The target is a STAS/SEC14 domain-containing protein from Mesonia, possibly a single domain of it: MPRTSPIIVISNEISTVEIYESYAISTITEGLALDHEHIDWFSDLFDKYYPNTKFGYIANRVNAYSINPLTYYRTAQYKNLSAFAIVCKSQRQKDMAFYEKRFYNKPFNVFMEIENAINWVEETI

The starting binder is a nanobody (VHH), numbered sequentially along its chain: QVQLQESGGGLVQPGGSLRLSCAASGRTSNIALMSWFRQAPGKEREFVATAIPGSGRTFYADSVQGRFTVSRDNAKNTVYLQMNSLKPEDTAVYYCAINEEVRRIREADYWGQGTQVTVSS

The predicted pose of the binder on its target:
């Protein structure tokens, strides 16, 4: 089946983000250390494209980057974000994602294939 | 300012293959999309394929799905279109296009001059 195309693509020094009707797919820049200021940027992005509508977020872990896991407390407070998925390329990334899951108290799942993450997000929101 | 140069067009028989190249020069930071469009005589320009540099994900028009492959060389700021199993209806001028920042897919900020592909027996 052909892939559904994104509506909008945003690319900057933090991430490349594909915006779809009810979910966003983000590819974080290689080597970035995600912390609170980057969560600010994502918050502004979500307010712009998903105002007053439930949506899902998919982290497509193509690149190596780190995240301060305490930022998940802020992410979990974002009211309309109803599903958080991580797509991993290796078992090591999957293990780290399961560790990160402990910091997030809303629907959160880990996948090896992006199409499975998309399906799960669409069923969950 | 960005400049785009296409190459690789030509005459090929049905069932044949061609590989198009598009090199981007000038200000090339934060390219969000790199795309191919085509325009046949008397028809409107239509989307063919796009690549998202940051994620590596690619998208194709239904008419070329499975026959065409878009790829890129980040070091050279170059996008390629491998065209296989060519048909007469693929005859068109092929344009390279790029978008910066935030854009709806199927629109473009910058266009190349085009390269002719002719599929004829």
């Amino acid at each position: 089946m052909p892939r559904t195309s994104p509506i909008i693509v945003i690319s900057n020094e933090i991430s490349t983000v594909e915006i779809y009707e009810s979910y966003a797919i983000s590819t974080i820049t290689e080597g970035l250390a995600l912390d609170h200021e980057h969560i600010d940027w994502f918050s502004d992005l979500f307010d712009k494209y998903y105002p007053n509508t439930k949506f899902g977020y998919i982290a497509n872990r193509v690149n190596a980057y780190s995240i301060n896991p305490l930022t998940y407390y802020r992410t979990a407070q974002y009211k309309n974000l109803s599903a958080f998925a991580i797509v991993c390329k290796s078992q090591r990334q999957k293990d780290m994602a399961f560790y990160e899951k402990r910091f997030y108290n809303k629907p959160f799942n880990v996948f090896m294939e992006i199409e499975n993450a998309i399906n799960w997000v669409e069923e969950t929101i | 300012q960005v400049q785009l140069q296409e190459s690789g067009g030509g005459l090929v028989q049905p069932g044949g293959s061609l590989r198009l190249s598009c090199a981007a020069s000038g200000r090339t930071s934060n390219i969000a999309l790199m795309s191919w469009f085509r325009q046949a005589p008397g028809k409107e320009r239509e989307f063919v394929a796009t690549a998202i540099p940051g994620s590596g994900r690619t998208f194709y028009a239904d008419s070329v799905q499975g026959r065409f492959t878009v790829s890129r060389d980040n070091a050279k700021n170059t996008v390629y279109l491998q065209m296989n199993s060519l048909k007469p209806e693929d005859t068109a001028v092929y344009y390279c296009a790029i978008n910066e920042e935030v854009r709806r897919i199927r629109e473009a900020d910058y266009w190349g001059q085009g390269t002719q592909v002719t599929v004829s027996s």

The site centers on a hydrophobic target strand, Ile7 to Ser11, flanked by the N-terminal loop and by a patch comprising Glu18, Tyr20 and helical Ile114. The binder's CDR1 and CDR3 meet the strand, while CDR2 reaches both flanks. All structures and binding effects here come from models, and none is an experimental finding. Each variant is compared with the template, the best design up to that point.

The first edit is Phe59Asp in CDR2, where the ring packs along the target's loop from Arg3 to Pro6. Predicted binding is much weaker, and the variant has no reliable pose. A short carboxylate probably cannot replace the broad nonpolar surface covering this loop.

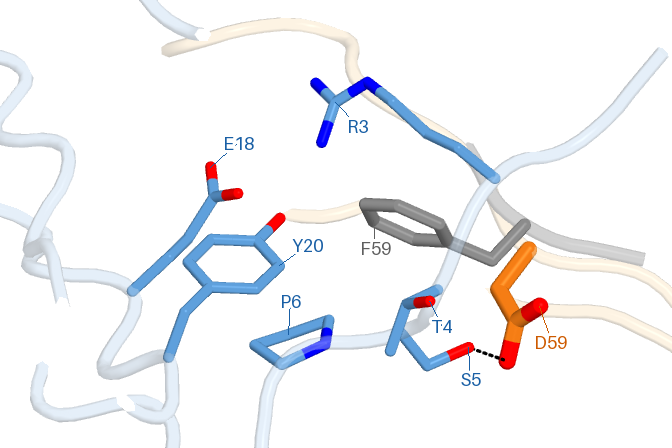
Phe59Asp near target Arg3 to Pro6, with the old side chain gray, the new one orange and target residues blue. Here and below, any dashes link polar atoms that lie close in one sampled model; the description keeps to bonds found in a majority of the models.

In CDR3, Arg104His replaces a side chain that only grazes the target's Ile7 and Ile8. The edit is predicted to be deleterious, leaving the binder's placement uncertain. The faint original contacts do little to explain this.

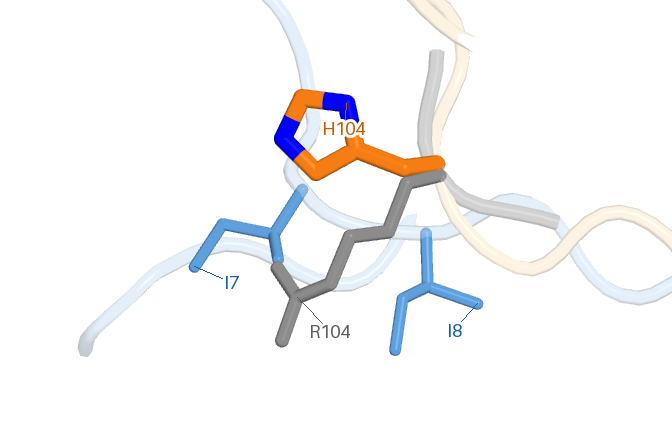
Arg104His beside target Ile7 and Ile8.

Ser55Gly removes a CDR2 hydroxyl that hydrogen-bonds to the target's Glu18. The calculation strongly disfavors it and settles on no clear binding mode. Glycine likely costs the carboxylate a partner and may also loosen the loop.

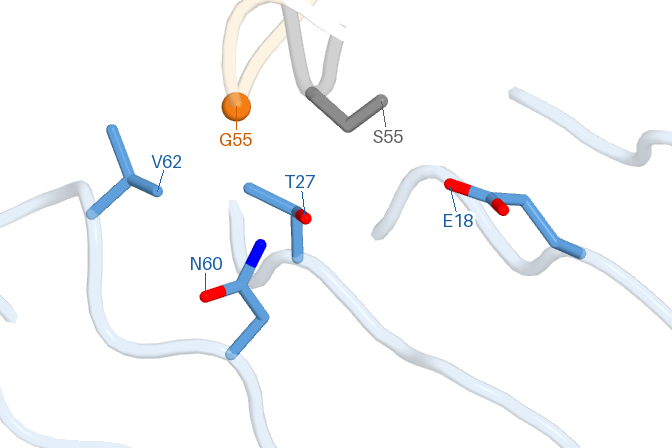
Ser55Gly with target Glu18, Thr27, Asn60 and Val62.

Arg104Tyr returns to the arginine lying lightly against the target's Ile7 and Ile8. Predicted binding is weaker, although the tyrosine packs on Ile7. Since both rings tried here fare worse, arginine's flexibility or charge may matter more than closer packing.

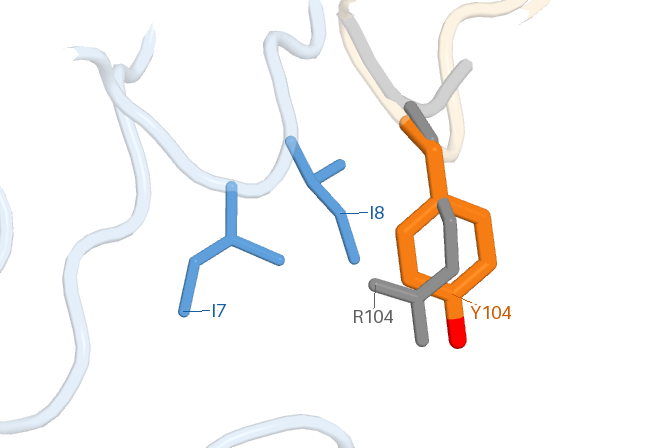
Arg104Tyr beside target Ile7 and Ile8.

Glu101Asn changes a CDR3 residue that brushes the target's Val9, Ile10 and Ser11. This edit is predicted to be beneficial and enters the template. Asparagine keeps only a light touch on Val9, so the gain may come from removing a charge beside a largely nonpolar strand.

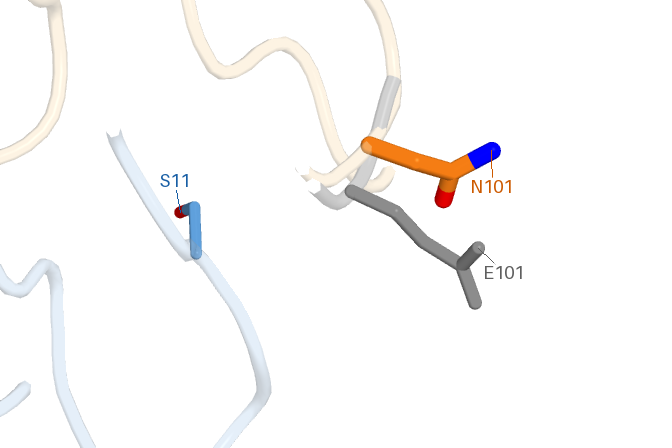
Glu101Asn near target Ser11.

Arg57Lys alters a well-connected CDR2 residue, which forms a salt bridge with the target's Glu18, hydrogen-bonds to Tyr20 and packs on Glu18 and Ile114. Predicted binding is far weaker, with no dependable pose. Lysine keeps the charge but lacks the flat guanidinium group, whose spread of hydrogen-bond donors probably lets arginine serve Glu18 and Tyr20 together.

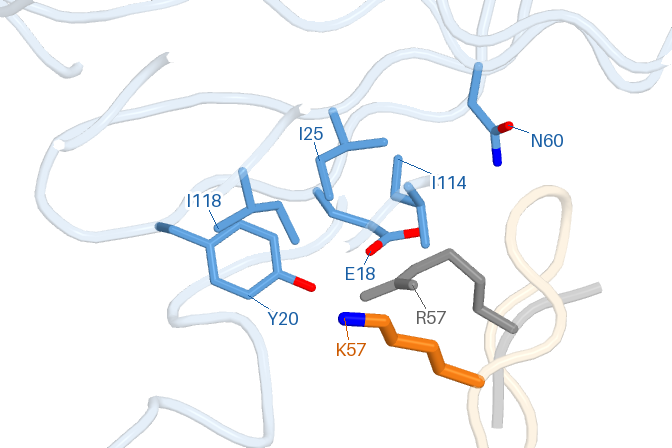
Arg57Lys with target Glu18, Tyr20, Ile25 and Ile114.

The next variant combines Ile31Leu in CDR1 with Gly54Lys in CDR2. Ile31 skims the target's Ser11, and Gly54 skims Thr16 and Thr27. The pair is strongly disfavored by the calculation, which cannot place the binder with confidence. Lysine may crowd a spot where glycine fits, but the two effects cannot be separated.

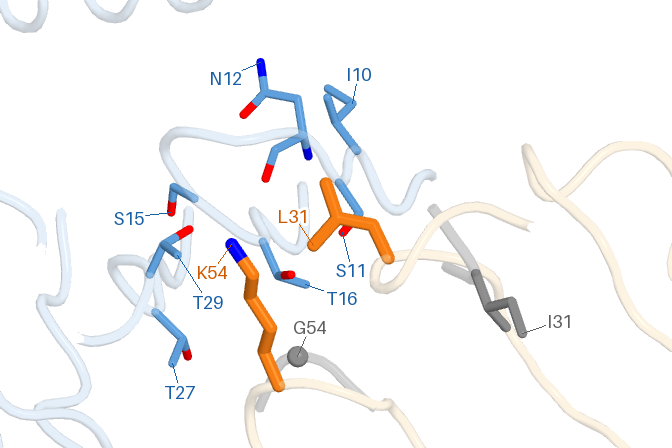
Ile31Leu and Gly54Lys laid onto the template's pose, near target Ser11, Thr16 and Thr27.

Arg103Leu affects a CDR3 residue whose backbone hydrogen-bonds to that of the target's Val9. It is predicted to be deleterious. That bond survives, and binder Arg104 gains packing on Ile8. However, binder Leu33 loses its packing on Val9, Ile105 its packing on Ser5, and Ser55 its hydrogen bond to Glu18. These scattered losses suggest a shift in how the whole binder sits.

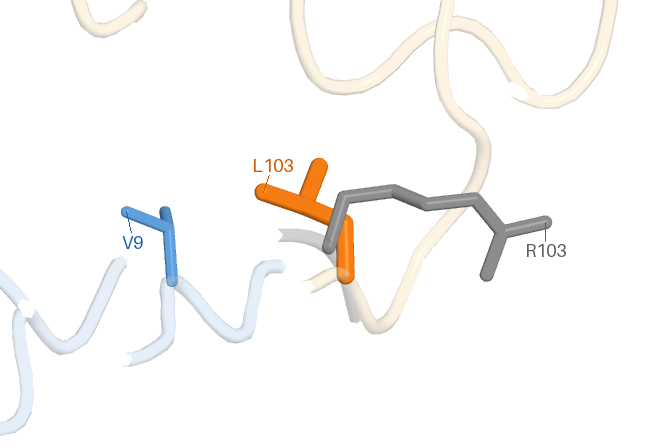
Arg103Leu beside target Val9.

Arg57Ile puts a branched hydrocarbon in place of the arginine that engages the target's Glu18, Tyr20 and Ile114. The calculation disfavors it heavily, and no trustworthy pose emerges. Isoleucine can form neither the salt bridge nor the side-chain hydrogen bond. Taken with the lysine result, this suggests that neither charge nor nonpolar bulk is enough alone.

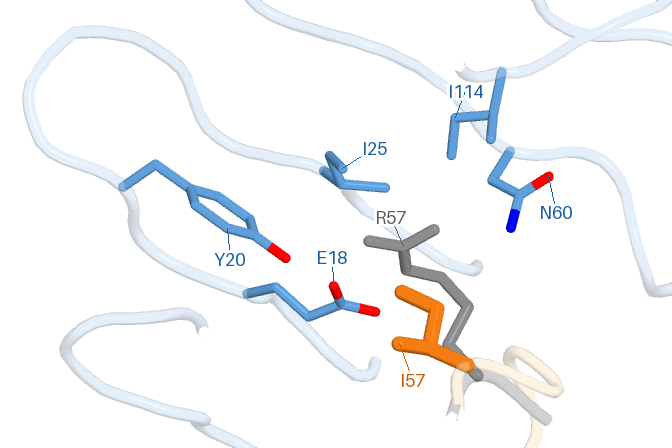
Arg57Ile laid onto the template's pose, near target Glu18, Tyr20 and Ile114.

Ile31Val and Ala32Leu come together in CDR1, where both original residues lightly touch the target's Ser11 and Ala32 also grazes Val9. Predicted binding is weaker. Leu32 packs on Val9, while Val31 makes no lasting contact. Either edit could be responsible, but the added packing does not yield a net gain.

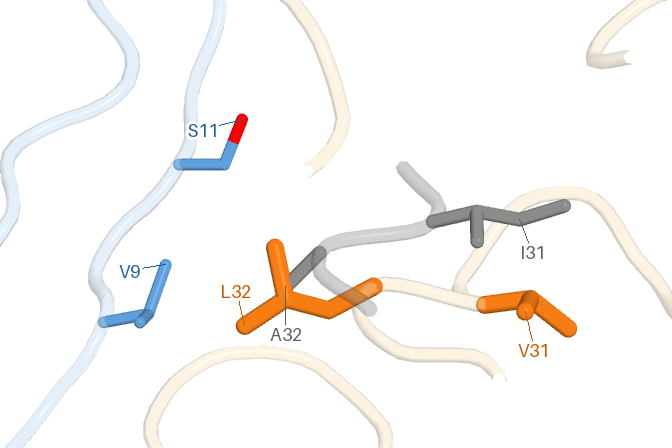
Ile31Val and Ala32Leu near target Val9 and Ser11.

Thr58Asn changes a CDR2 residue with no persistent target contact in the current template. The edit is disfavored by the calculation. Asparagine makes no steady contact either, so the interface offers no explanation; threonine may help hold the binder's own backbone in shape.

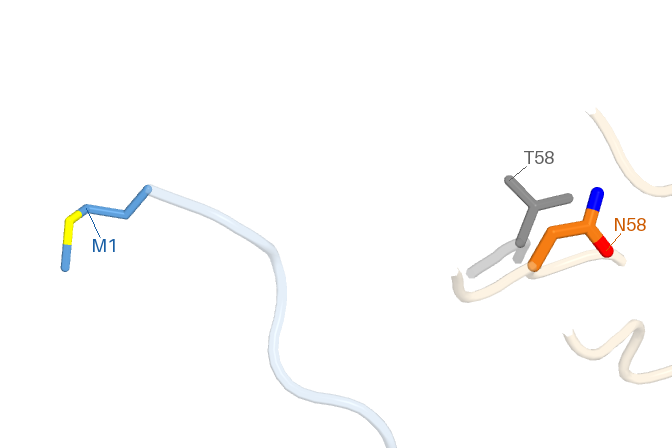
Thr58Asn near target Met1.

Val102Ala trims a CDR3 side chain that packs on the target's Ile10. Predicted binding is stronger, and the edit joins Glu101Asn in the template. Alanine still packs on Ile10, so a methyl group appears sufficient and may let the loop settle more easily against the strand.

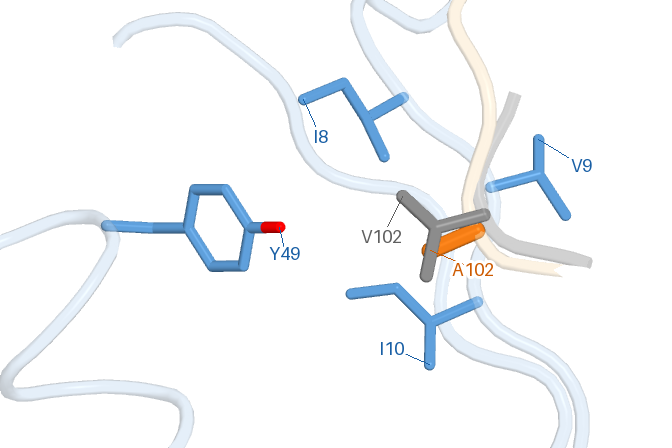
Val102Ala with target Ile8, Val9, Ile10 and Tyr49.

Leu33Ile moves the branch point of a CDR1 side chain that packs on the target's Val9. It is predicted to be strongly deleterious. Isoleucine packs on Val9 and Ser11, binder Ile31 gains a backbone hydrogen bond to Ser11 and packing on Asn12, and Ser55 now rests on Thr27. Yet binder Ile52 loses its packing on Glu18, and Ser55 its hydrogen bond to that residue. Branching next to the backbone may reposition the loops, trading valuable contacts for lesser ones.

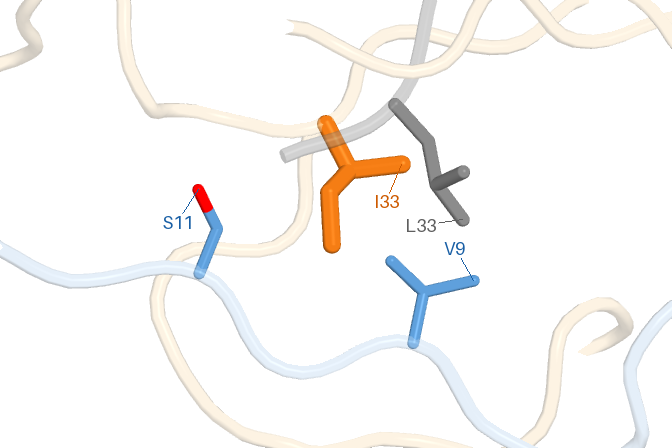
Leu33Ile beside target Val9 and Ser11.

Phe59Met in CDR2 is paired with Glu107Asp in CDR3. Phe59 covers the target's Arg3 to Pro6, whereas Glu107 has no stable contact. The calculation favors this variant, and both edits pass into the template. Met59 packs only on Pro6, and Asp107 still makes no steady contact. Binder framework residue Phe47 now packs on Met1 and Pro2, and Ala32 takes over from Leu33 on Val9. Binder Ala102 loses its packing on Ile10, and Arg57 is no longer close to the like-charged target Arg3. Unlike aspartate, methionine keeps position 59 nonpolar, and it may let the target's N-terminus rearrange, though neither edit can be credited alone.

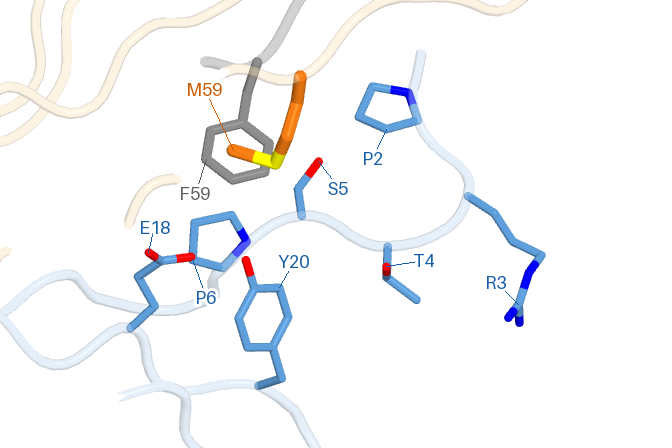
Phe59Met with target Pro2 to Pro6, Glu18 and Tyr20.

Leu33Ile is tried on this updated template, where the leucine only brushes the target's Pro6 and Val9. Predicted binding is again much weaker. Isoleucine packs on Val9, but binder Ile105 loses its packing on Ile8 and Val9. In both backgrounds the losses fall elsewhere, suggesting that leucine's shape helps position the surrounding loops.

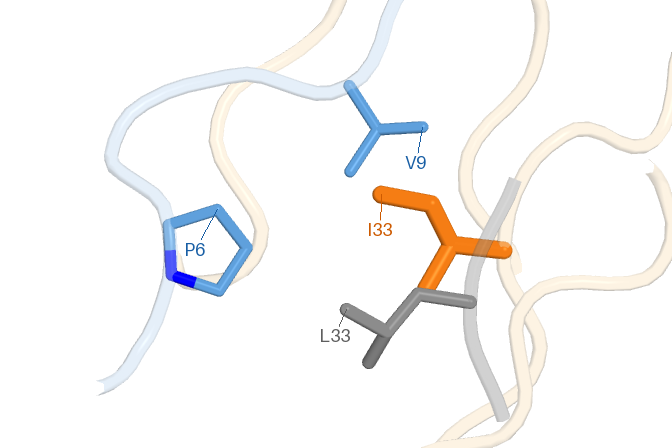
Leu33Ile beside target Pro6 and Val9.

The best design overall carries Phe59Met, Glu101Asn, Val102Ala and Glu107Asp. It is strongly favored over the starting binder by the calculation, and its interface is modelled with confidence.

Its sequence is: QVQLQESGGGLVQPGGSLRLSCAASGRTSNIALMSWFRQAPGKEREFVATAIPGSGRTMYADSVQGRFTVSRDNAKNTVYLQMNSLKPEDTAVYYCAINENARRIRDADYWGQGTQVTVSS

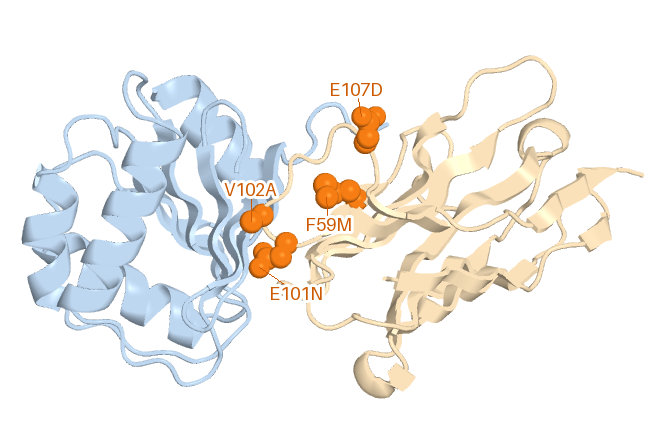
The final complex, with the target pale blue, the binder pale orange and side chains that differ from the start as orange spheres.

Against this target, the predictions favor a binder that grips both the exposed strand and the Glu18 patch. Along the strand, binder Ala102 and Ile105 form backbone hydrogen bonds with Val9 and Ile7, Ile105 packs from Pro6 to Val9, and Asn101 hydrogen-bonds to the backbone of Ser11. Position 101 does better with a neutral amide than with glutamate, and position 102 with a small side chain. At Glu18, the preferred partners are a hydroxyl at binder position 55 and arginine at 57, which also reaches Tyr20, Ile25 and Ile114, with Ile52 packing alongside. The target's N-terminal loop appears to suit nonpolar residues such as binder Met59 and Phe47.

The predictions argue against aspartate at binder position 59, glycine at 55, lysine or isoleucine at 57, isoleucine at 33, asparagine at 58, leucine at 103, and histidine or tyrosine at 104. They also support keeping Ile31, Ala32 and Gly54, though these were changed only in pairs. Extra local packing is not favored when it costs contacts with Glu18 or the strand.